Client: Which surface of the target does this binder cover?

Consultant: It covers a largely helical, hydrophobic patch on an Hpt domain protein from Comamonadaceae. All structures and binding effects here are computed estimates that still need experimental confirmation.

Client: The target sequence is: MSQTPQPIYLSIERAMEFIGDANGVLSLLKTLQQTLSDDLPRLQELLDKGEVYAANRILHQLKGFTPVFCVDSLVELVVQVEGMSKHAEASELRTAYAQLSPQLEALRQEVLDHLSRHSAA

The starting nanobody is: DVQLVESGGGLVQAGGSLRLSCAASGFTFDFYLMYWGRQAPGKGREWVSGIFVPLGAIAYASSVKGRFTISRDNAKNTLYLQMNNLKPEDTALYYCARKDATPDIEDYWGQGTQVTVSS

Predicted complex (target, then binder):
Amino acid sequence: MSQTPQPIYLSIERAMEFIGDANGVLSLLKTLQQTLSDDLPRLQELLDKGEVYAANRILHQLKGFTPVFCVDSLVELVVQVEGMSKHAEASELRTAYAQLSPQLEALRQEVLDHLSRHSAA
Amino acid sequence: DVQLVESGGGLVQAGGSLRLSCAASGFTFDFYLMYWGRQAPGKGREWVSGIFVPLGAIAYASSVKGRFTISRDNAKNTLYLQMNNLKPEDTALYYCARKDATPDIEDYWGQGTQVTVSS
């Protein structure tokens, strides 16, 4: 019997304190899972192409959503990188995003793991 | 300055409908998480519904799902709550709020609009 690791970045407790309804939290997490799965590869592609404005749009979306579901340290880093994306050059933004990207990938996996434990067929 | 002004509350018979509005000023509406909450007399606050801009994701408390609909109009900087099939237990002060992205910063709230549902 293996134990599921406690999430590092996802905070169901924070989401429940804010929303107060387990079905509402699960519904929003399904949207978050889809958004992360679609947008993280796209964000990396945009940064590789130097398309900073389009990258800012995705980062802005994450900034709006992560305060509900994520620990403070990830929220703060998202806010910082989103702020940089308004005026930084592409190479600088790519460097900053390299600090954020592993945490967002971990969050995506944590959300997926949580949903797999609470999804009925 | 940030302001949220709710309107549309009132007295309504059970089974009836009301539409609440929340006019926002002092910020760009489409960059924030906005939600409705309510507080019944003698009870704690209850989250009712939120719209997560720009994801477009919408969620409802189980007690109102299927009866209430949240929406927004970015051109008018206004959040709405359409409330149908109202019940006496929906009687409360309804307020809109904007969640702050910065940790440890309090959300902004309006003063609220009273909804009273008579049996």

Consultant: Numbering runs sequentially along each chain, without an antibody scheme. Each trial alters the best binder so far, the working design, and is compared with it.

Client: In the binder, CDR2 Leu55 touches target Thr35 and Phe65, while CDR3 Lys99 touches target Phe18, Pro67 and Val68. Could leucine 55 to phenylalanine with lysine 99 to isoleucine boost binding?

Consultant: No, binding is predicted to fall. No reliable pose emerges, so contacts cannot explain the loss or assign it to either substitution.

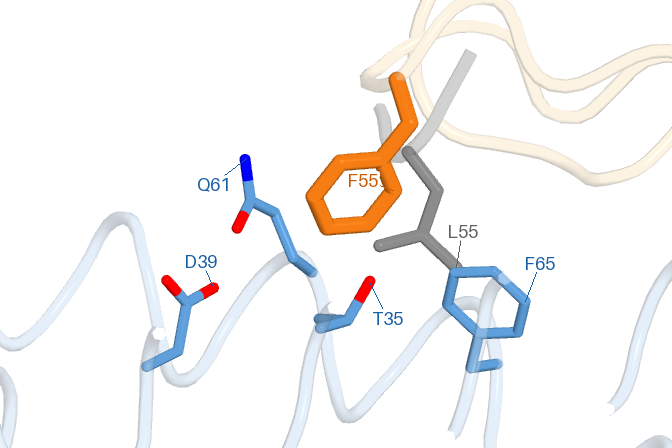
Leucine 55 to phenylalanine near target Thr35 and Phe65, with the old side chain gray, the new one orange and target residues blue. These views use one predicted model apiece and draw its polar contacts as dashes; a bond that most other predictions lack is treated as absent in the text.

Client: CDR2 Gly56 has no stable target contact. Characterise the outcome of glycine 56 to asparagine.

Consultant: Predicted binding is about unchanged. Asparagine finds no lasting partner either, which probably explains why. The working design keeps glycine.

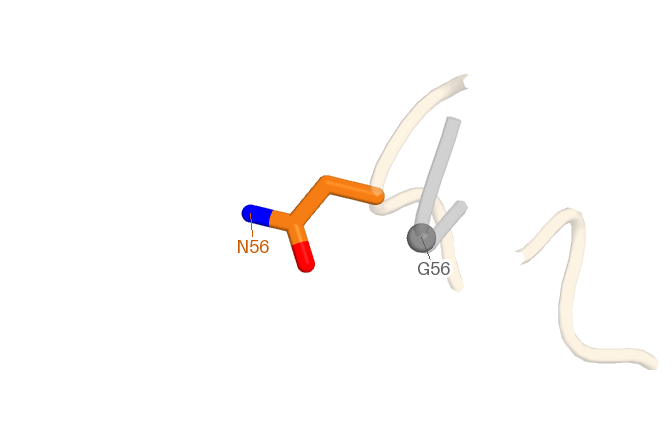
Glycine 56 to asparagine, with no target residue close enough to draw.

Client: CDR1 Leu33 rests against target Phe18. If leucine 33 to phenylalanine were the only difference, would binding remain the same?

Consultant: No, it is expected to increase, and Phe33 joins the working design. The ring reaches target Phe18, Leu28, Phe65 and Val68, probably filling this hydrophobic patch better. Binder Phe52 trades target Leu28 and Val68 for Gln61 and Gly64, and binder Ile58 gains a backbone hydrogen bond to target Ser27.

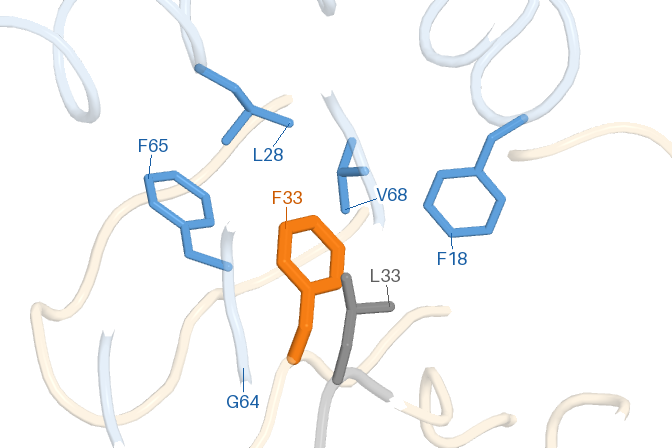
Leucine 33 to phenylalanine among target Phe18, Leu28, Phe65 and Val68.

Client: Binder Phe33 has those four partners, and CDR1 Phe31 touches target His60. Does phenylalanine 31 to asparagine with phenylalanine 33 to valine tend to improve or spoil binding?

Consultant: It tends to spoil predicted binding. Asn31 hydrogen-bonds to target His60, but Val33 reaches only target Gly64, and the bond to target Ser27 disappears. Losing either ring could be responsible.

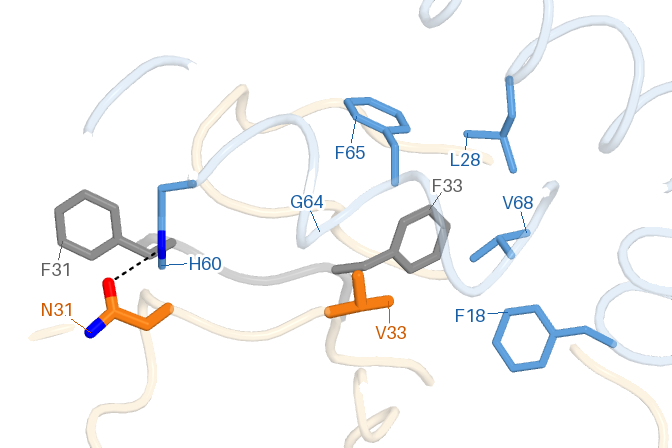
Phenylalanine 31 to asparagine and phenylalanine 33 to valine near target Phe18, His60 and Gly64.

Client: In CDR3, Ala101 touches target Lys63 and Asp107 grazes target Phe18. What is the expected outcome of alanine 101 to isoleucine with aspartate 107 to glutamate?

Consultant: Improved binding is expected, and both carry forward. The pose shifts: Ile101 meets target Phe18, Pro67 and Val68, while Glu107 has no stable contact. Binder Phe33 gains target Ile19 but leaves Leu28, Phe65 and Val68. Isoleucine's hydrophobic packing is a plausible cause, though neither substitution is tested alone.

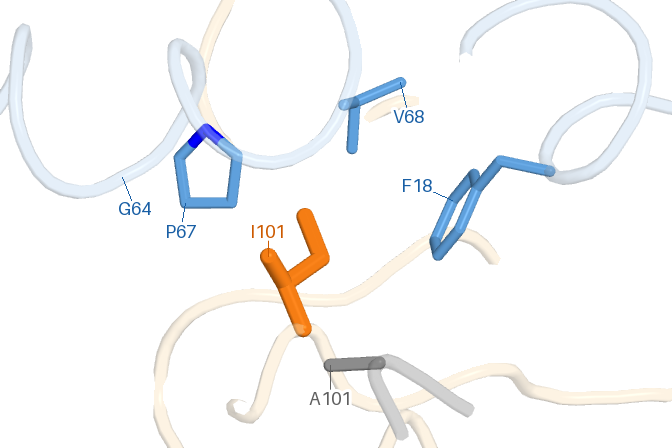
Alanine 101 to isoleucine near target Phe18, Pro67 and Val68, with the old binder laid onto the new pose.

Client: Binder Phe31 now touches target His60 and Gly64, and CDR2 Phe52 touches target Leu28, Phe65, Val68 and Phe69. Could phenylalanine 31 to histidine with phenylalanine 52 to tyrosine boost binding?

Consultant: No, predicted binding drops sharply. Both sites become more polar, but without a dependable pose the cause stays uncertain.

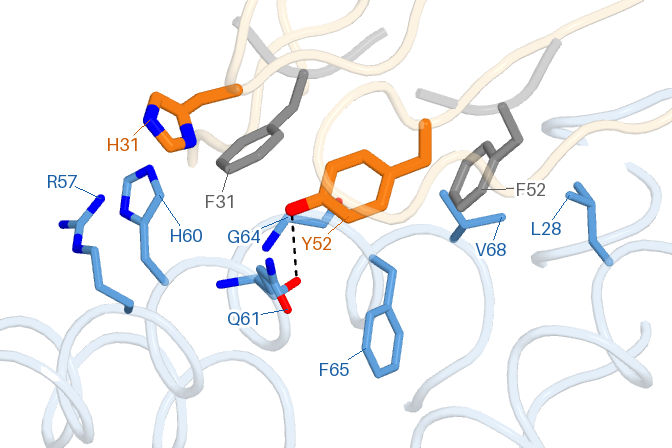
Phenylalanine 31 to histidine and phenylalanine 52 to tyrosine near target Leu28, His60 and Phe65.

Client: In CDR2, Pro54 lies against target Gly64 and Phe65, with a backbone hydrogen bond to Gln61, and Ala59 touches target Gly24. Characterise the outcome of proline 54 to arginine with alanine 59 to histidine.

Consultant: Predicted binding is severely impaired, with no trustworthy pose. Either larger side chain might crowd the target helices.

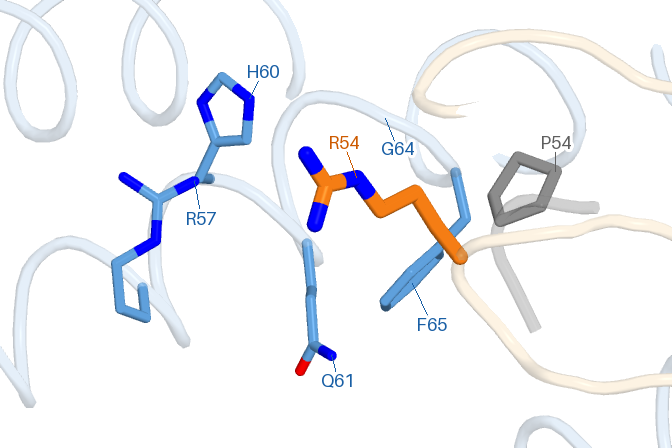
Proline 54 to arginine near target Gln61, Gly64 and Phe65.

Client: Binder Phe31 still covers target His60 and Gly64. With phenylalanine 31 to valine alone, would binding remain the same?

Consultant: No, it is computed to decrease greatly. Val31 keeps target Gly64 but loses His60, suggesting that the ring's reach to the histidine matters.

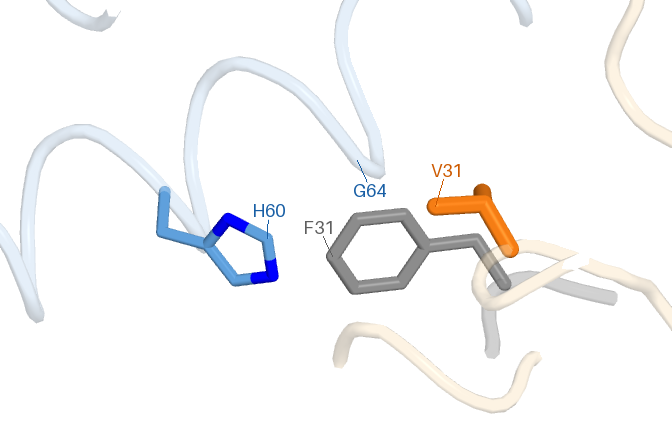
Phenylalanine 31 to valine beside target His60 and Gly64.

Client: Binder Phe33 touches target Phe18 and Ile19, while CDR2 Ile58 brushes target Ser27. Does phenylalanine 33 to tyrosine with isoleucine 58 to alanine tend to improve or spoil binding?

Consultant: It tends to improve predicted binding, and both enter the working design. Tyr33 and Ala58 keep the same partners, so the contacts do not explain the gain or show which substitution supplies it.

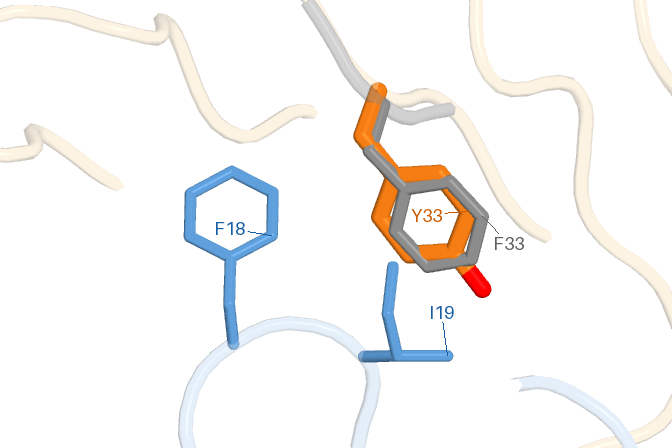
Phenylalanine 33 to tyrosine beside target Phe18 and Ile19.

Client: Binder Lys99 now lies against target Phe18 and hydrogen-bonds to its backbone. What is the expected outcome of lysine 99 to methionine?

Consultant: Greatly diminished binding is expected. Met99 touches target Phe18, Pro67 and Val68, but its side chain cannot donate that hydrogen bond. The pose shifts, and binder Pro54 loses its bond to target Gln61. Lysine probably helps hold the binder in register.

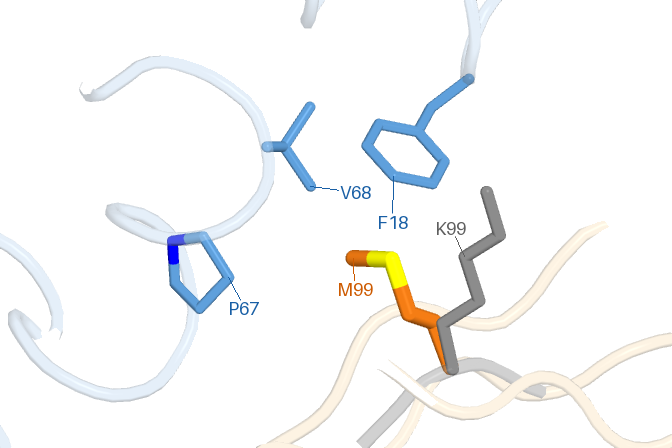
Lysine 99 to methionine near target Phe18, Pro67 and Val68, with the old binder laid onto the new pose.

Client: Binder Phe31 meets target His60 and Gly64, and binder Ile101 meets target Phe18, Pro67 and Val68. Could phenylalanine 31 to tyrosine with isoleucine 101 to leucine boost binding?

Consultant: No, modelled binding weakens. Tyr31 holds no stable contact and Leu101 loses target Val68, so poorer fit at either site may contribute.

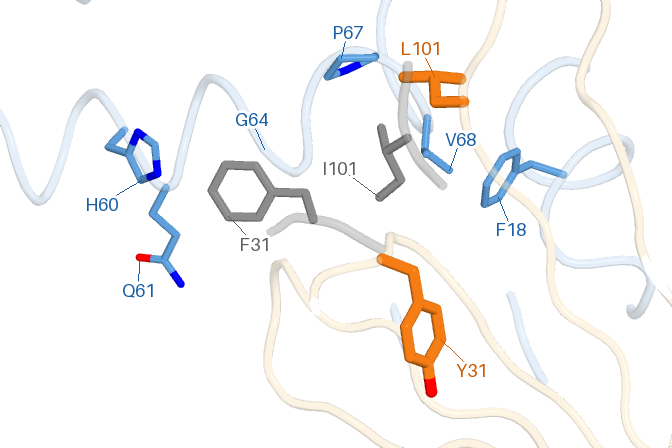
Phenylalanine 31 to tyrosine and isoleucine 101 to leucine near target Phe18, His60 and Val68.

Client: Binder Pro54 contacts target Gln61, Gly64 and Phe65, and CDR2 Ala57 touches target Thr31. Characterise the outcome of proline 54 to methionine with alanine 57 to serine.

Consultant: Computed binding is greatly impaired. Ser57 keeps target Thr31, but Met54 moves to target His60 and Gln61 without the backbone bond. Binder Leu55 loses target Leu32 and Thr35, suggesting that the loop is unseated.

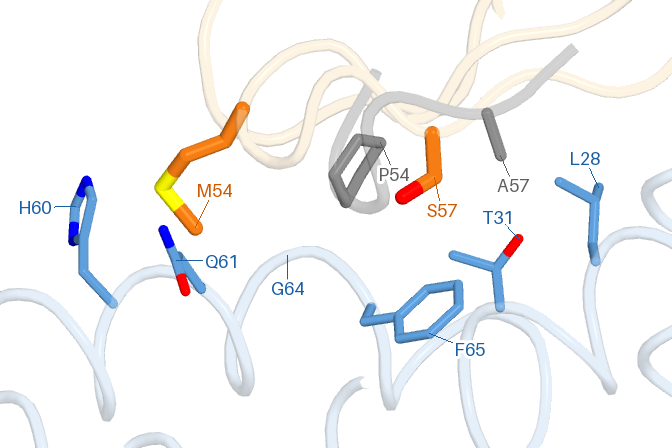
Proline 54 to methionine and alanine 57 to serine near target Thr31, His60 and Gln61.

Client: Starting from those same Pro54 contacts, would binding remain the same with proline 54 to glutamate alone?

Consultant: No, it is predicted to decrease steeply. Glu54 forms a salt bridge with target Arg57 and touches His60, yet binder Leu55 again loses target Leu32 and Thr35. The charge pair apparently cannot replace the packing that rigid proline supports.

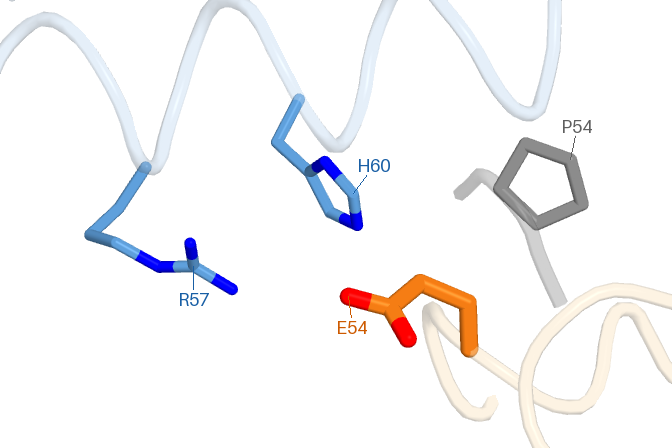
Proline 54 to glutamate near target Arg57 and His60, with the old binder laid onto the new pose.

Client: CDR1 Asp30 has no lasting contact, while binder Lys99 bonds to target Phe18. Does aspartate 30 to histidine with lysine 99 to leucine tend to improve or spoil binding?

Consultant: It tends to spoil predicted binding badly. There is no reliable pose to interpret, though leucine, like methionine, lacks lysine's hydrogen-bonding amine.

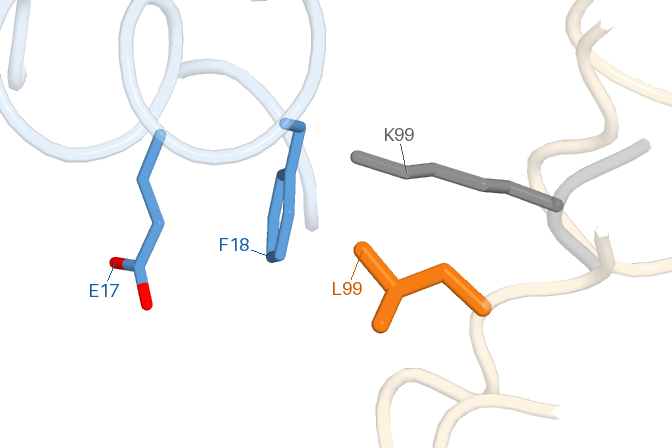
Lysine 99 to leucine near target Glu17 and Phe18.

Client: With binder Phe31 against target His60 and Gly64, what is the expected outcome of phenylalanine 31 to aspartate?

Consultant: Much weaker binding is expected. Asp31 keeps neither contact, probably because a short, charged side chain cannot replace a broad ring.

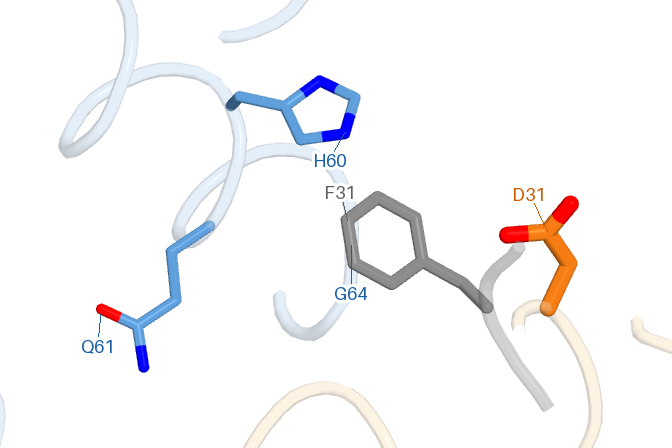
Phenylalanine 31 to aspartate near target His60, Gln61 and Gly64.

Client: Binder Phe52 sits among target Leu28, Phe65, Val68 and Phe69, and binder Ala58 skims target Ser27. Could phenylalanine 52 to tyrosine with alanine 58 to arginine boost binding?

Consultant: No, a large reduction is predicted. Tyr52 hydrogen-bonds to the backbone of target Gly64 and Phe65 but loses Leu28, while Arg58 only grazes target Ser27 and Leu28. Burying a hydroxyl may cost more than those bonds return, although arginine could contribute.

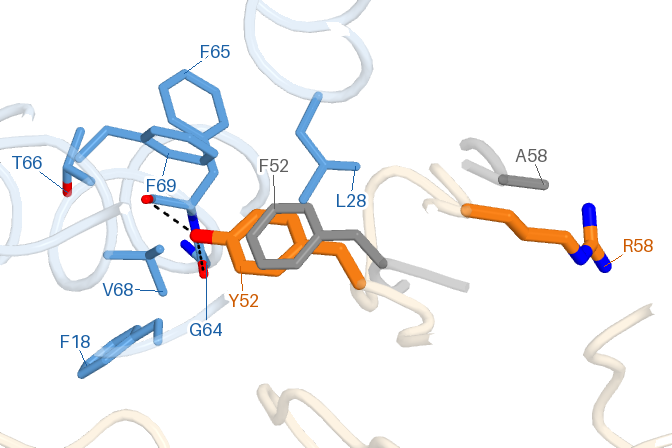
Phenylalanine 52 to tyrosine and alanine 58 to arginine near target Leu28, Gly64 and Phe65.

Client: Binder Pro54 contacts target Gln61, Gly64 and Phe65, and binder Ile101 contacts target Phe18, Pro67 and Val68. Characterise the outcome of proline 54 to leucine with isoleucine 101 to leucine.

Consultant: Modelled binding is heavily impaired. Leu54 touches target His60 and Gln61 without the backbone bond, and Leu101 trades target Val68 for Gly64. Losing proline is a plausible cause, though it is not isolated here.

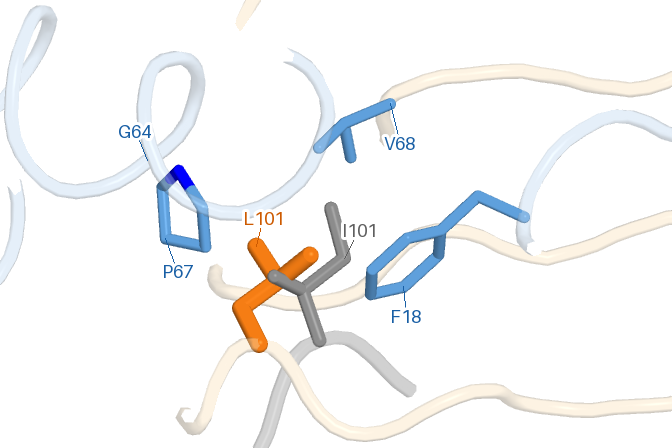
Isoleucine 101 to leucine near target Phe18, Gly64, Pro67 and Val68.

Client: Binder Phe31 covers target His60 and Gly64, and binder Phe52 occupies the hydrophobic cluster of target Leu28, Phe65, Val68 and Phe69. If phenylalanine 31 to tyrosine and phenylalanine 52 to tyrosine were the only differences, would binding remain the same?

Consultant: No, it is predicted to decrease greatly. Both rings keep their partners and add hydrogen bonds, Tyr31 to target His60 and Tyr52 to the backbone of target Phe65. Contacts do not explain the loss, though stripping water from the hydroxyls might.

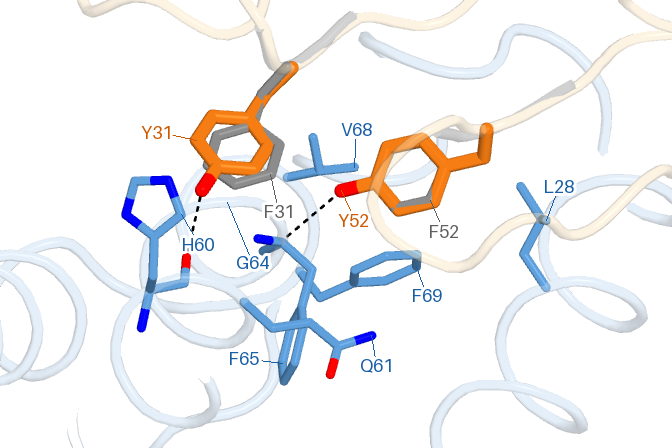
Phenylalanine 31 to tyrosine and phenylalanine 52 to tyrosine near target His60 and Phe65.

Client: From the same Phe31 and Phe52 contacts, does phenylalanine 31 to tyrosine with phenylalanine 52 to methionine tend to improve or spoil binding?

Consultant: It tends to spoil predicted binding severely. Tyr31 hydrogen-bonds to target His60 and Met52 keeps the hydrophobic cluster, but binder Pro54 loses target Gln61, Gly64 and Phe65. Either substitution may disturb how CDR2 sits.

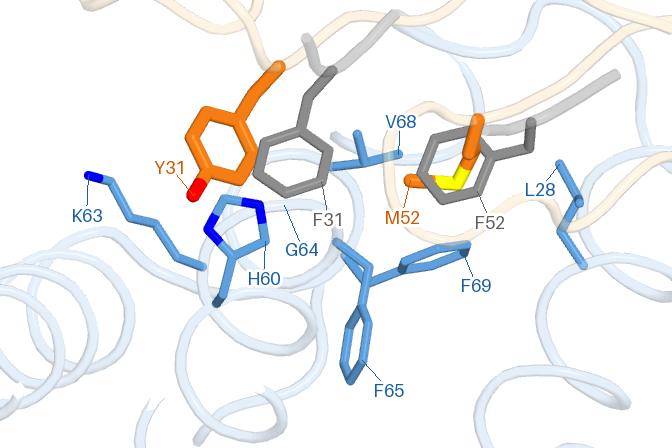
Phenylalanine 31 to tyrosine and phenylalanine 52 to methionine near target Leu28, His60 and Phe65.

Client: Which design ranks best overall?

Consultant: The one carrying Tyr33, Ala58, Ile101 and Glu107, predicted to bind far better than the start, with a confidently modelled interface: DVQLVESGGGLVQAGGSLRLSCAASGFTFDFYYMYWGRQAPGKGREWVSGIFVPLGAAAYASSVKGRFTISRDNAKNTLYLQMNNLKPEDTALYYCARKDITPDIEEYWGQGTQVTVSS

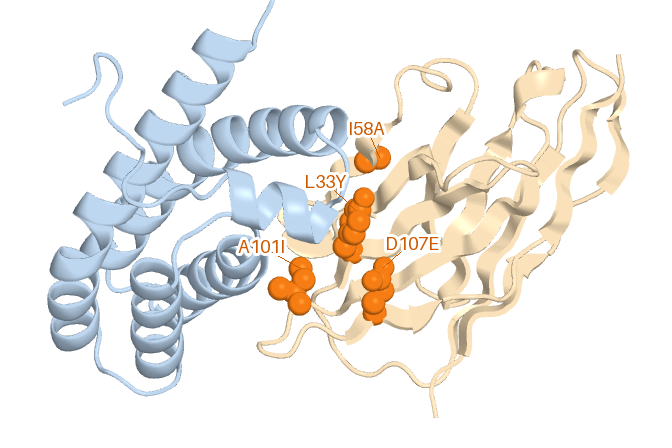
The whole final complex, with the target pale blue, the binder pale orange and side chains that differ from the start as orange spheres.

Client: What does this target want from a binder?

Consultant: The predictions favor phenylalanine at 31 against target His60 and Gly64, an aromatic ring at 33 beside target Phe18, and phenylalanine at 52 among target Leu28, Phe65, Val68 and Phe69. They favor proline at 54, which appears to seat binder Leu55, and lysine at 99 to bond with the backbone of target Phe18. Isoleucine at 101 suits target Phe18, Pro67 and Val68, though its evidence comes from paired substitutions.

They disfavor small side chains at 31, replacing Pro54, and purely hydrophobic residues at 99. Every variant with tyrosine at 31 or 52 also ranks lower, always alongside another substitution, so an added hydrogen bond is no assurance of better predicted binding.